# Side-chain changes in a minibinder against Immunity protein 53

The binding site on Immunity protein 53 from *Chitinophaga* posed a problem of mixed chemistry. Its strands placed acidic side chains, which are costly to remove from water, beside aromatic and aliphatic ones that favor burial. A 66-residue minibinder had to accommodate both. All structures were computed, and every verdict on binding was predicted from a score for the modeled interface, not measured.

Target sequence: MDIAFDEQSLAVKYDEDIDDTLAWEDVIRISGYKVYAYPGELTFLAFETSDGEILEVSDEMSGWLELVGGLHNIFKLSSNWEEELADCEPGGEDITLFTK

Starting binder: NLKKIIYKLAYAFQYAGGGYRNITKDKKIKKEVEKHEPELEEFRKTFKPGDIKENVKKLEKILKKQ

The two are predicted to dock like this:
Amino acid sequence: MDIAFDEQSLAVKYDEDIDDTLAWEDVIRISGYKVYAYPGELTFLAFETSDGEILEVSDEMSGWLELVGGLHNIFKLSSNWEEELADCEPGGEDITLFTK
Amino acid sequence: NLKKIIYKLAYAFQYAGGGYRNITKDKKIKKEVEKHEPELEEFRKTFKPGDIKENVKKLEKILKKQ
């Protein structure tokens, strides 16, 4: 599973012919959360669009670090959003990182 | 789009095992999980991590059954 993005869009490729895409301009909410995943945990970002679609990505996916490092160029996020996400408890409530 | 749901579930099992129910906020996926919960729980007990293509085939059979 691979993350790709540019200034206009986010894409997740699940397999050769199976992908999911969204336009950044359609995003109305970004949330973050963690789940238990032996032997540790997974961190997720969820991008919700105005038509109710949700695209979820996790830190096991190729391209995660690039996406996390580049989000500030696309959205105005709080200066400590990465720390807030890192402090989430696995299985706990999600946090809201952006709303339009 | 059942095929995206199948792939998302296959990766959820791969990475979260018993936590697959909580790995997504997508309501469409949650509905499919609820509809097929007994079969998905049985799959969880027997699945083999690392074989995504095979797990996708098994999940496809489960989710295509009513």

Initially, the binder's first helix lay against target Tyr14, Asp15, Ile18 and Asp20, and the following loop reached target Tyr33, Phe44 and Glu56. The second and third helices added salt bridges. Each round altered the parent sequence, meaning the best design up to that point.

## The loop and the first helix

Round 1 introduced G18K in the loop, and predicted affinity rose. Gly18 had made no lasting contact, whereas Lys18 lay against target Tyr33 and Val35 and hydrogen-bonded to the backbone of target Gly92. Its reach probably helped, although the binder also shifted, gaining and losing contacts elsewhere. The change was carried forward.

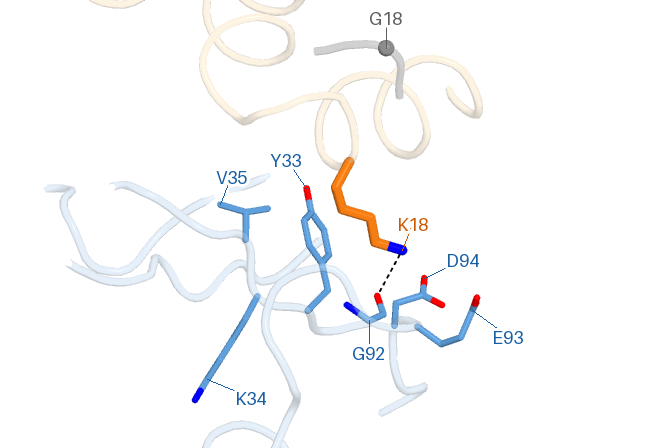
G18K, with the old binder laid onto the new pose, the old side chain gray, the new one orange, and target residues including Tyr33, Val35 and Gly92 blue. Dashes in these pictures mark polar contacts in a single prediction; the text counts only contacts that most of the models share.

In round 2, the loop change D26H reduced predicted binding and was dropped. Asp26 had rested against target Glu53 and Ile54, hydrogen-bonding to the latter's backbone. The histidine variant could not be placed reliably, perhaps because a bulkier ring could not reproduce that bond.

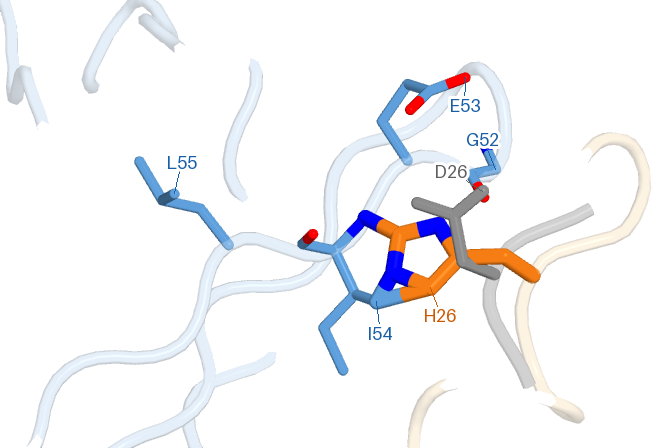
D26H beside target Gly52, Glu53, Ile54 and Leu55.

Round 3 combined Y11I and Y15R in the first helix with N22Y in the loop, and was inferior by the score. Tyr11 had touched target Met1 and Tyr14, and Asn22 target Tyr33. Tyr15 had covered target Val35, Leu42 and Phe44 while hydrogen-bonding to Glu60. Losing the helix's rings may have spoiled this packing, but no dependable model emerged and no single change could be blamed. The parent sequence stood.

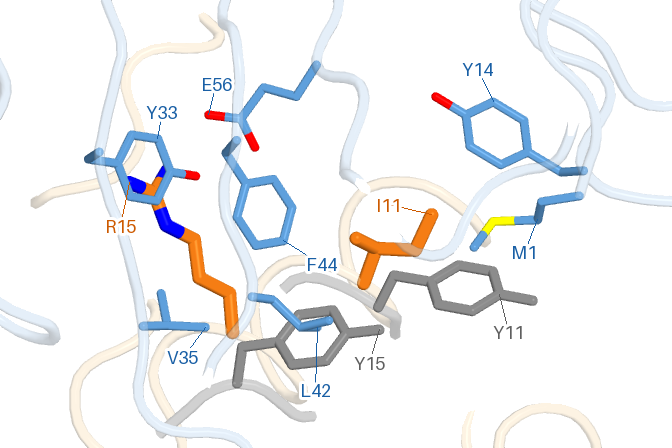
Y15R and Y11I, laid onto the earlier pose, near target Met1, Tyr14, Val35, Leu42 and Phe44.

Round 4 tested N22G alone, and predicted affinity fell. Glycine removed the side chain beside target Tyr33 and may have loosened the loop. The binding arrangement became uncertain, and Asn22 was retained.

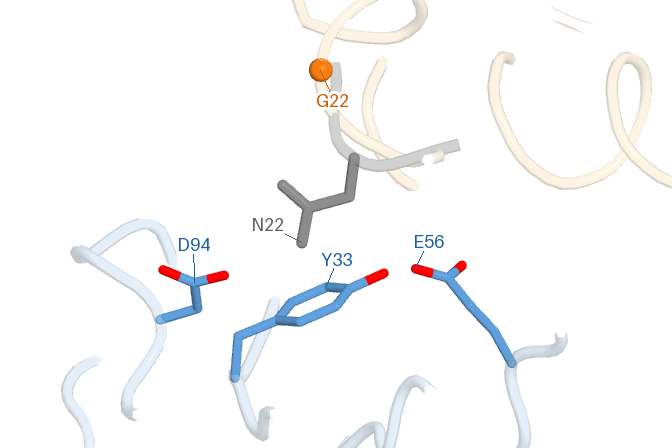
N22G, laid onto the earlier pose, near target Tyr33, Glu56 and Asp94.

K8M, in round 5, was predicted to destabilize the complex greatly and was discarded. From the first helix, Lys8 had leaned on target Tyr14, paired with Asp20 and hydrogen-bonded to the Ile54 backbone. Methionine offers similar length without charge or a side-chain donor, so its failure to yield a credible complex suggested that the ammonium group mattered.

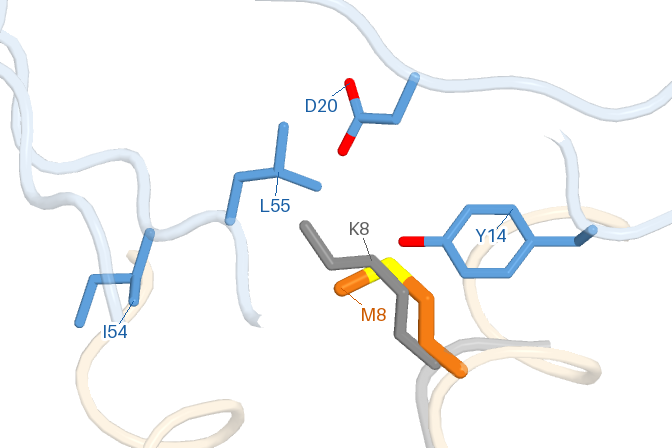
K8M among target Tyr14, Asp20, Ile54 and Leu55.

With Y11D in round 6, predicted binding was sharply reduced. A short carboxylate replaced the ring that had met target Met1 and Tyr14, and the binder found no clear placement. Lost packing and repulsion from the acidic surface were both plausible causes. Tyr11 stayed.

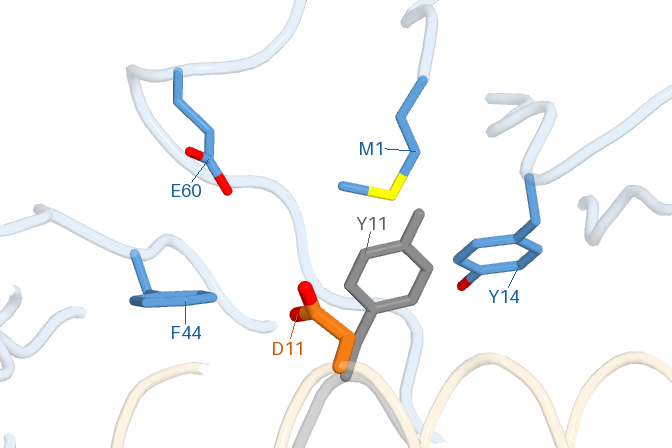
Y11D, laid onto the earlier pose, near target Met1, Tyr14, Phe44 and Glu60.

Round 7 paired K18G with D26E in the loop; predicted affinity fell, and neither was kept. The reversion removed the lysine that had reached target Tyr33, Val35 and Gly92, which could alone explain the decline. Glutamate might also have overshot the backbone of target Ile54, but the model was too uncertain to tell.

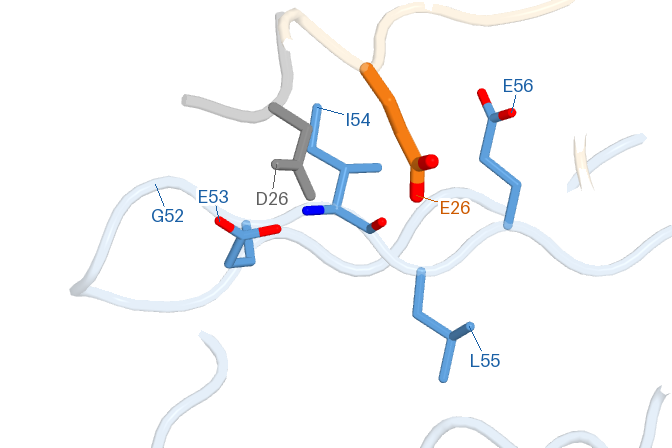
D26E beside target Glu53, Ile54 and Glu56.

## The two flanking helices and the loop between them

Round 8 made Y11F in the first helix and K28F in the second, and predicted affinity rose markedly. Phe11 preserved the contacts with target Met1 and Tyr14, suggesting that the hydroxyl was dispensable. Phe28 still lay against target Glu53, without the lysine's salt bridge. Elsewhere, binder Tyr20 gained a backbone hydrogen bond to target Tyr33 and contact with Phe44, while binder Tyr15 and Lys18 lost some packing. A better-seated loop may have contributed, though neither change could be credited separately. Both entered the parent sequence.

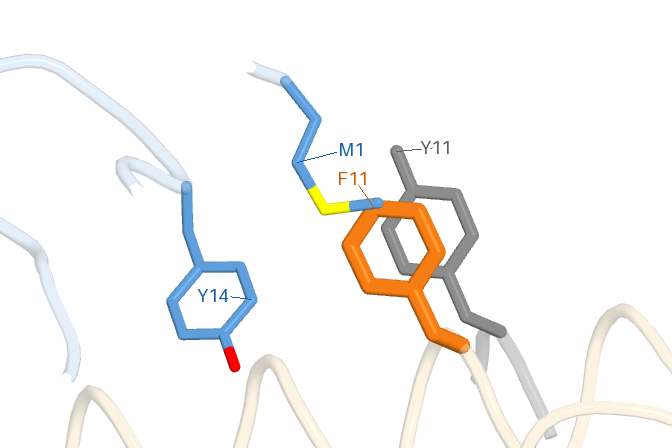
Y11F beside target Met1 and Tyr14.

In round 9, F11W with the loop changes N22H and T24S was superior by the score, and all three were carried forward. Asn22 had by then settled against target Ala46, Ile54 and Glu56, hydrogen-bonding to Asp94 and, through its backbone, to Glu56. His22 preserved these interactions and added contact with target Tyr33. Trp11 touched target Met1 but no longer Tyr14, and neither Thr24 nor Ser24 engaged the target consistently. The histidine ring was a plausible source of the gain, but was never tested alone.

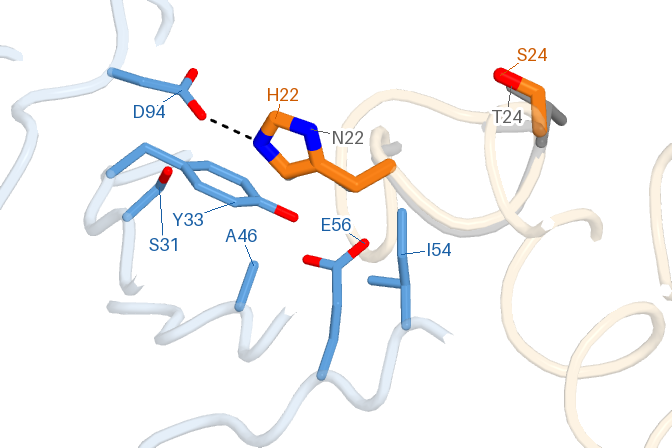
N22H and T24S with target Tyr33, Ala46, Ile54, Glu56 and Asp94.

Round 10 brought K25D in the loop with K27H and F28Y in the second helix, leaving predicted binding essentially unchanged. Either residue at position 25 only grazed target Gly52 and Ile54. His27 kept the main-chain hydrogen bond to target Gly52, which presumably depended little on the side chain. Tyr28 exchanged contact with target Glu53 for a hydrogen bond to Asp51. The parent sequence was retained.

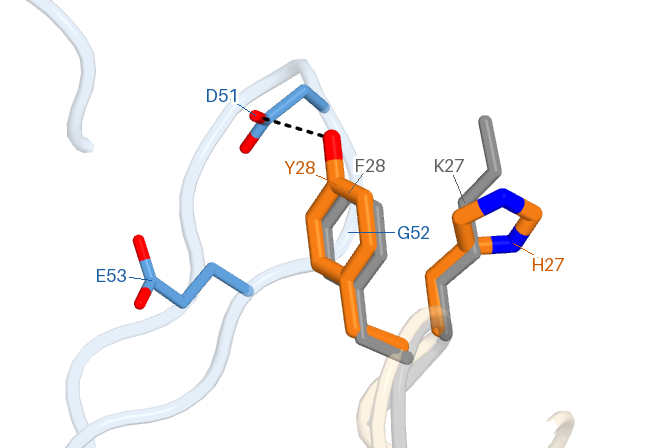
K27H and F28Y beside target Asp51, Gly52 and Glu53.

## The central loop and the acidic patch under the first helix

Round 11 placed K18I, Y20F and R21I in the loop, and predicted affinity fell steeply. Lys18 had only brushed the target by this stage, but Tyr20 had lain against target Phe44 and Glu56. Arg21 had hydrogen-bonded to target Tyr33, Glu56 and Gly92 and formed a salt bridge with Asp94. Its replacement seemed the likeliest cause, although the changes were not separated. The variant lacked a reliable model and was dropped.

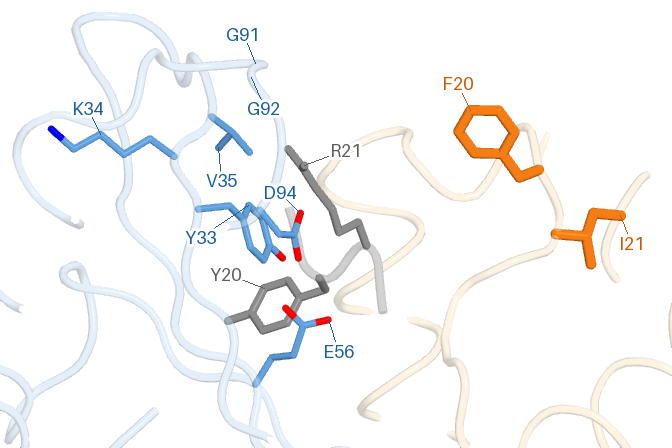
R21I and Y20F, laid onto the earlier pose, near target Tyr33, Glu56, Gly92 and Asp94.

Y7G, G19P and F28L, in round 12, were together far inferior by the score and were rejected. In the first helix, Tyr7 had covered target Tyr14, Asp15 and Ile18 and hydrogen-bonded to Asp15. Gly19 in the loop had skimmed target Tyr33, Val35 and Phe44, while Phe28 had met Glu53. No convincing complex remained. Lost aromatic surface, a helix weakened by glycine or a loop constrained by proline could each have contributed.

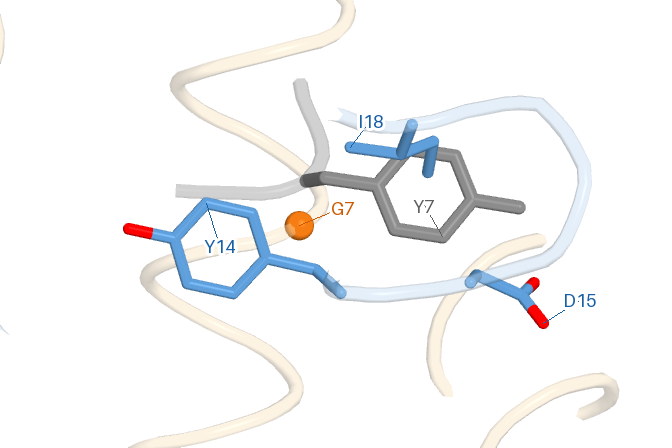
Y7G beside target Tyr14, Asp15 and Ile18.

Round 13 joined K4R in the first helix to Y20D, strongly reducing predicted binding. Lys4 had formed salt bridges with target Asp20 and Glu53, which arginine could in principle preserve. Aspartate at binder position 20 seemed more disruptive, removing a ring from target Phe44 and putting negative charge near Glu56. No trustworthy structure was available to settle this, and neither change was adopted.

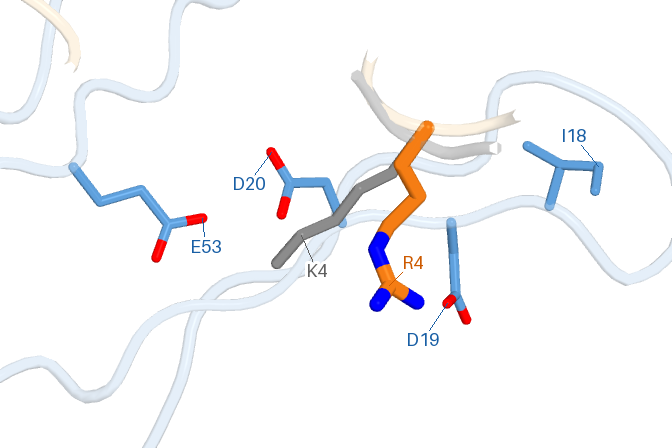
K4R near target Ile18, Asp19, Asp20 and Glu53.

In round 14, K4N and R21F were predicted to destabilize the complex severely. They removed the positive charges that had paired with target Asp20, Glu53 and Asp94, and the binder's position became indeterminate. Lost charge pairing was a reasonable explanation, though it could not be apportioned between the sites. The parent sequence remained.

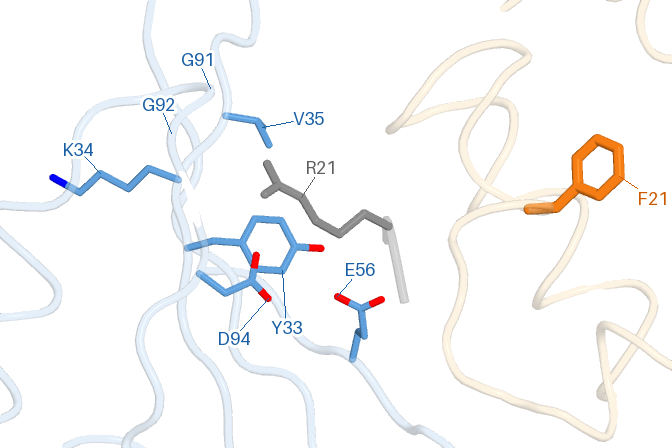
R21F, laid onto the earlier pose, near target Tyr33, Glu56, Gly92 and Asp94.

Round 15 tried K18W in the loop with K53R in the third helix; predicted affinity fell sharply, and both were discarded. Trp18 lost even the lysine's light contact with target Tyr33 and Val35, while Arg53 maintained the salt bridge to target Asp15. Binder Tyr20 lost its backbone hydrogen bond to target Tyr33, hinting at a disturbed loop, but the contacts did not fully explain so large a decline.

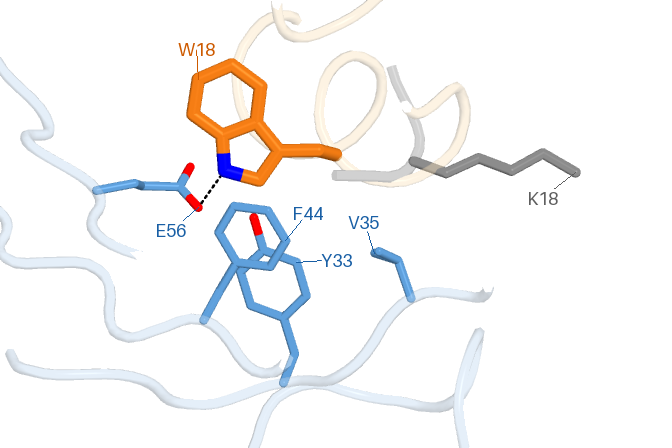
K18W near target Tyr33, Val35, Phe44 and Glu56.

The loop change I23E, in round 16, greatly reduced predicted binding and was not kept. The Ile23 backbone had hydrogen-bonded to target Glu56, which Glu23 scarcely reached. The binder shifted, and its Tyr20 lost hold of target Tyr33, Phe44 and Glu56. New contacts, including a salt bridge from binder Lys25 to target Asp94, did not compensate. Repulsion between the glutamates may have displaced the loop.

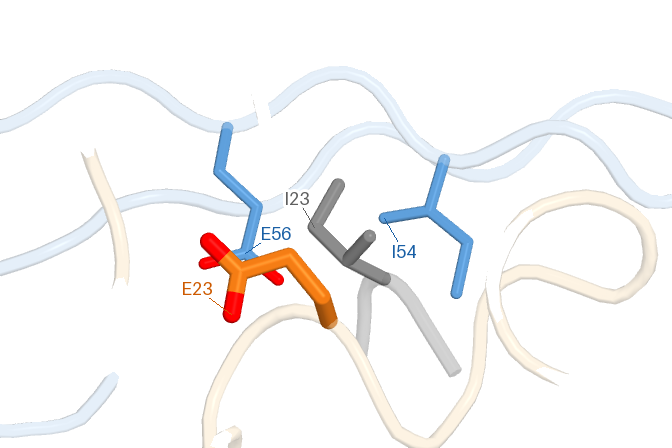
I23E beside target Ile54 and Glu56.

## The interface as a whole

The best design came from round 9 and carried Y11W, G18K, N22H, T24S and K28F relative to the start. It was far superior to the starting binder by the score, and its interface was predicted with confidence.

Final binder: NLKKIIYKLAWAFQYAGKGYRHISKDKFIKKEVEKHEPELEEFRKTFKPGDIKENVKKLEKILKKQ

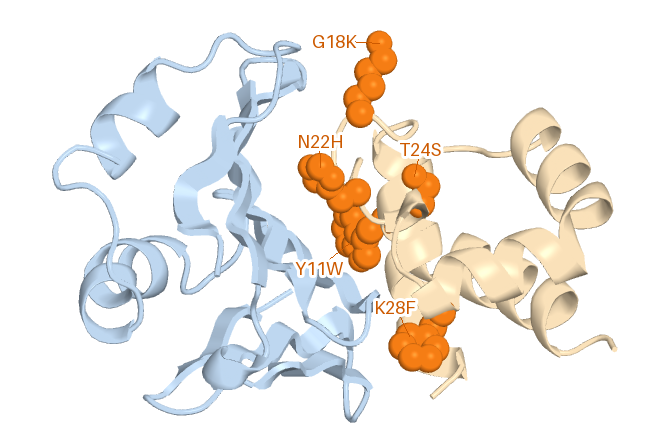
The final complex, with the target pale blue, the binder pale orange and side chains that differ from the start as orange spheres.

Overall, the predictions favored positive binder side chains facing the target's carboxylates: Lys4 and Lys8 at Asp20, Arg21 at Asp94, and Lys53 at Asp15. Of these, only Lys8 was tested alone. They also favored an aromatic ring at binder position 11, and the best model used the rings of Tyr7, Tyr15, Tyr20, His22 and Phe28, although support for those came from combined changes.

In the loop, the predictions preferred lysine to glycine at position 18 and aspartate to histidine at 26, with the backbone of residues 20 to 23 held against target Tyr33 and Glu56. Binder positions 25 and 27 appeared tolerant. The changes to avoid, by these predictions, were acidic residues at 11, 23 and probably 20, glycine at 22, and loss of the charge at 8.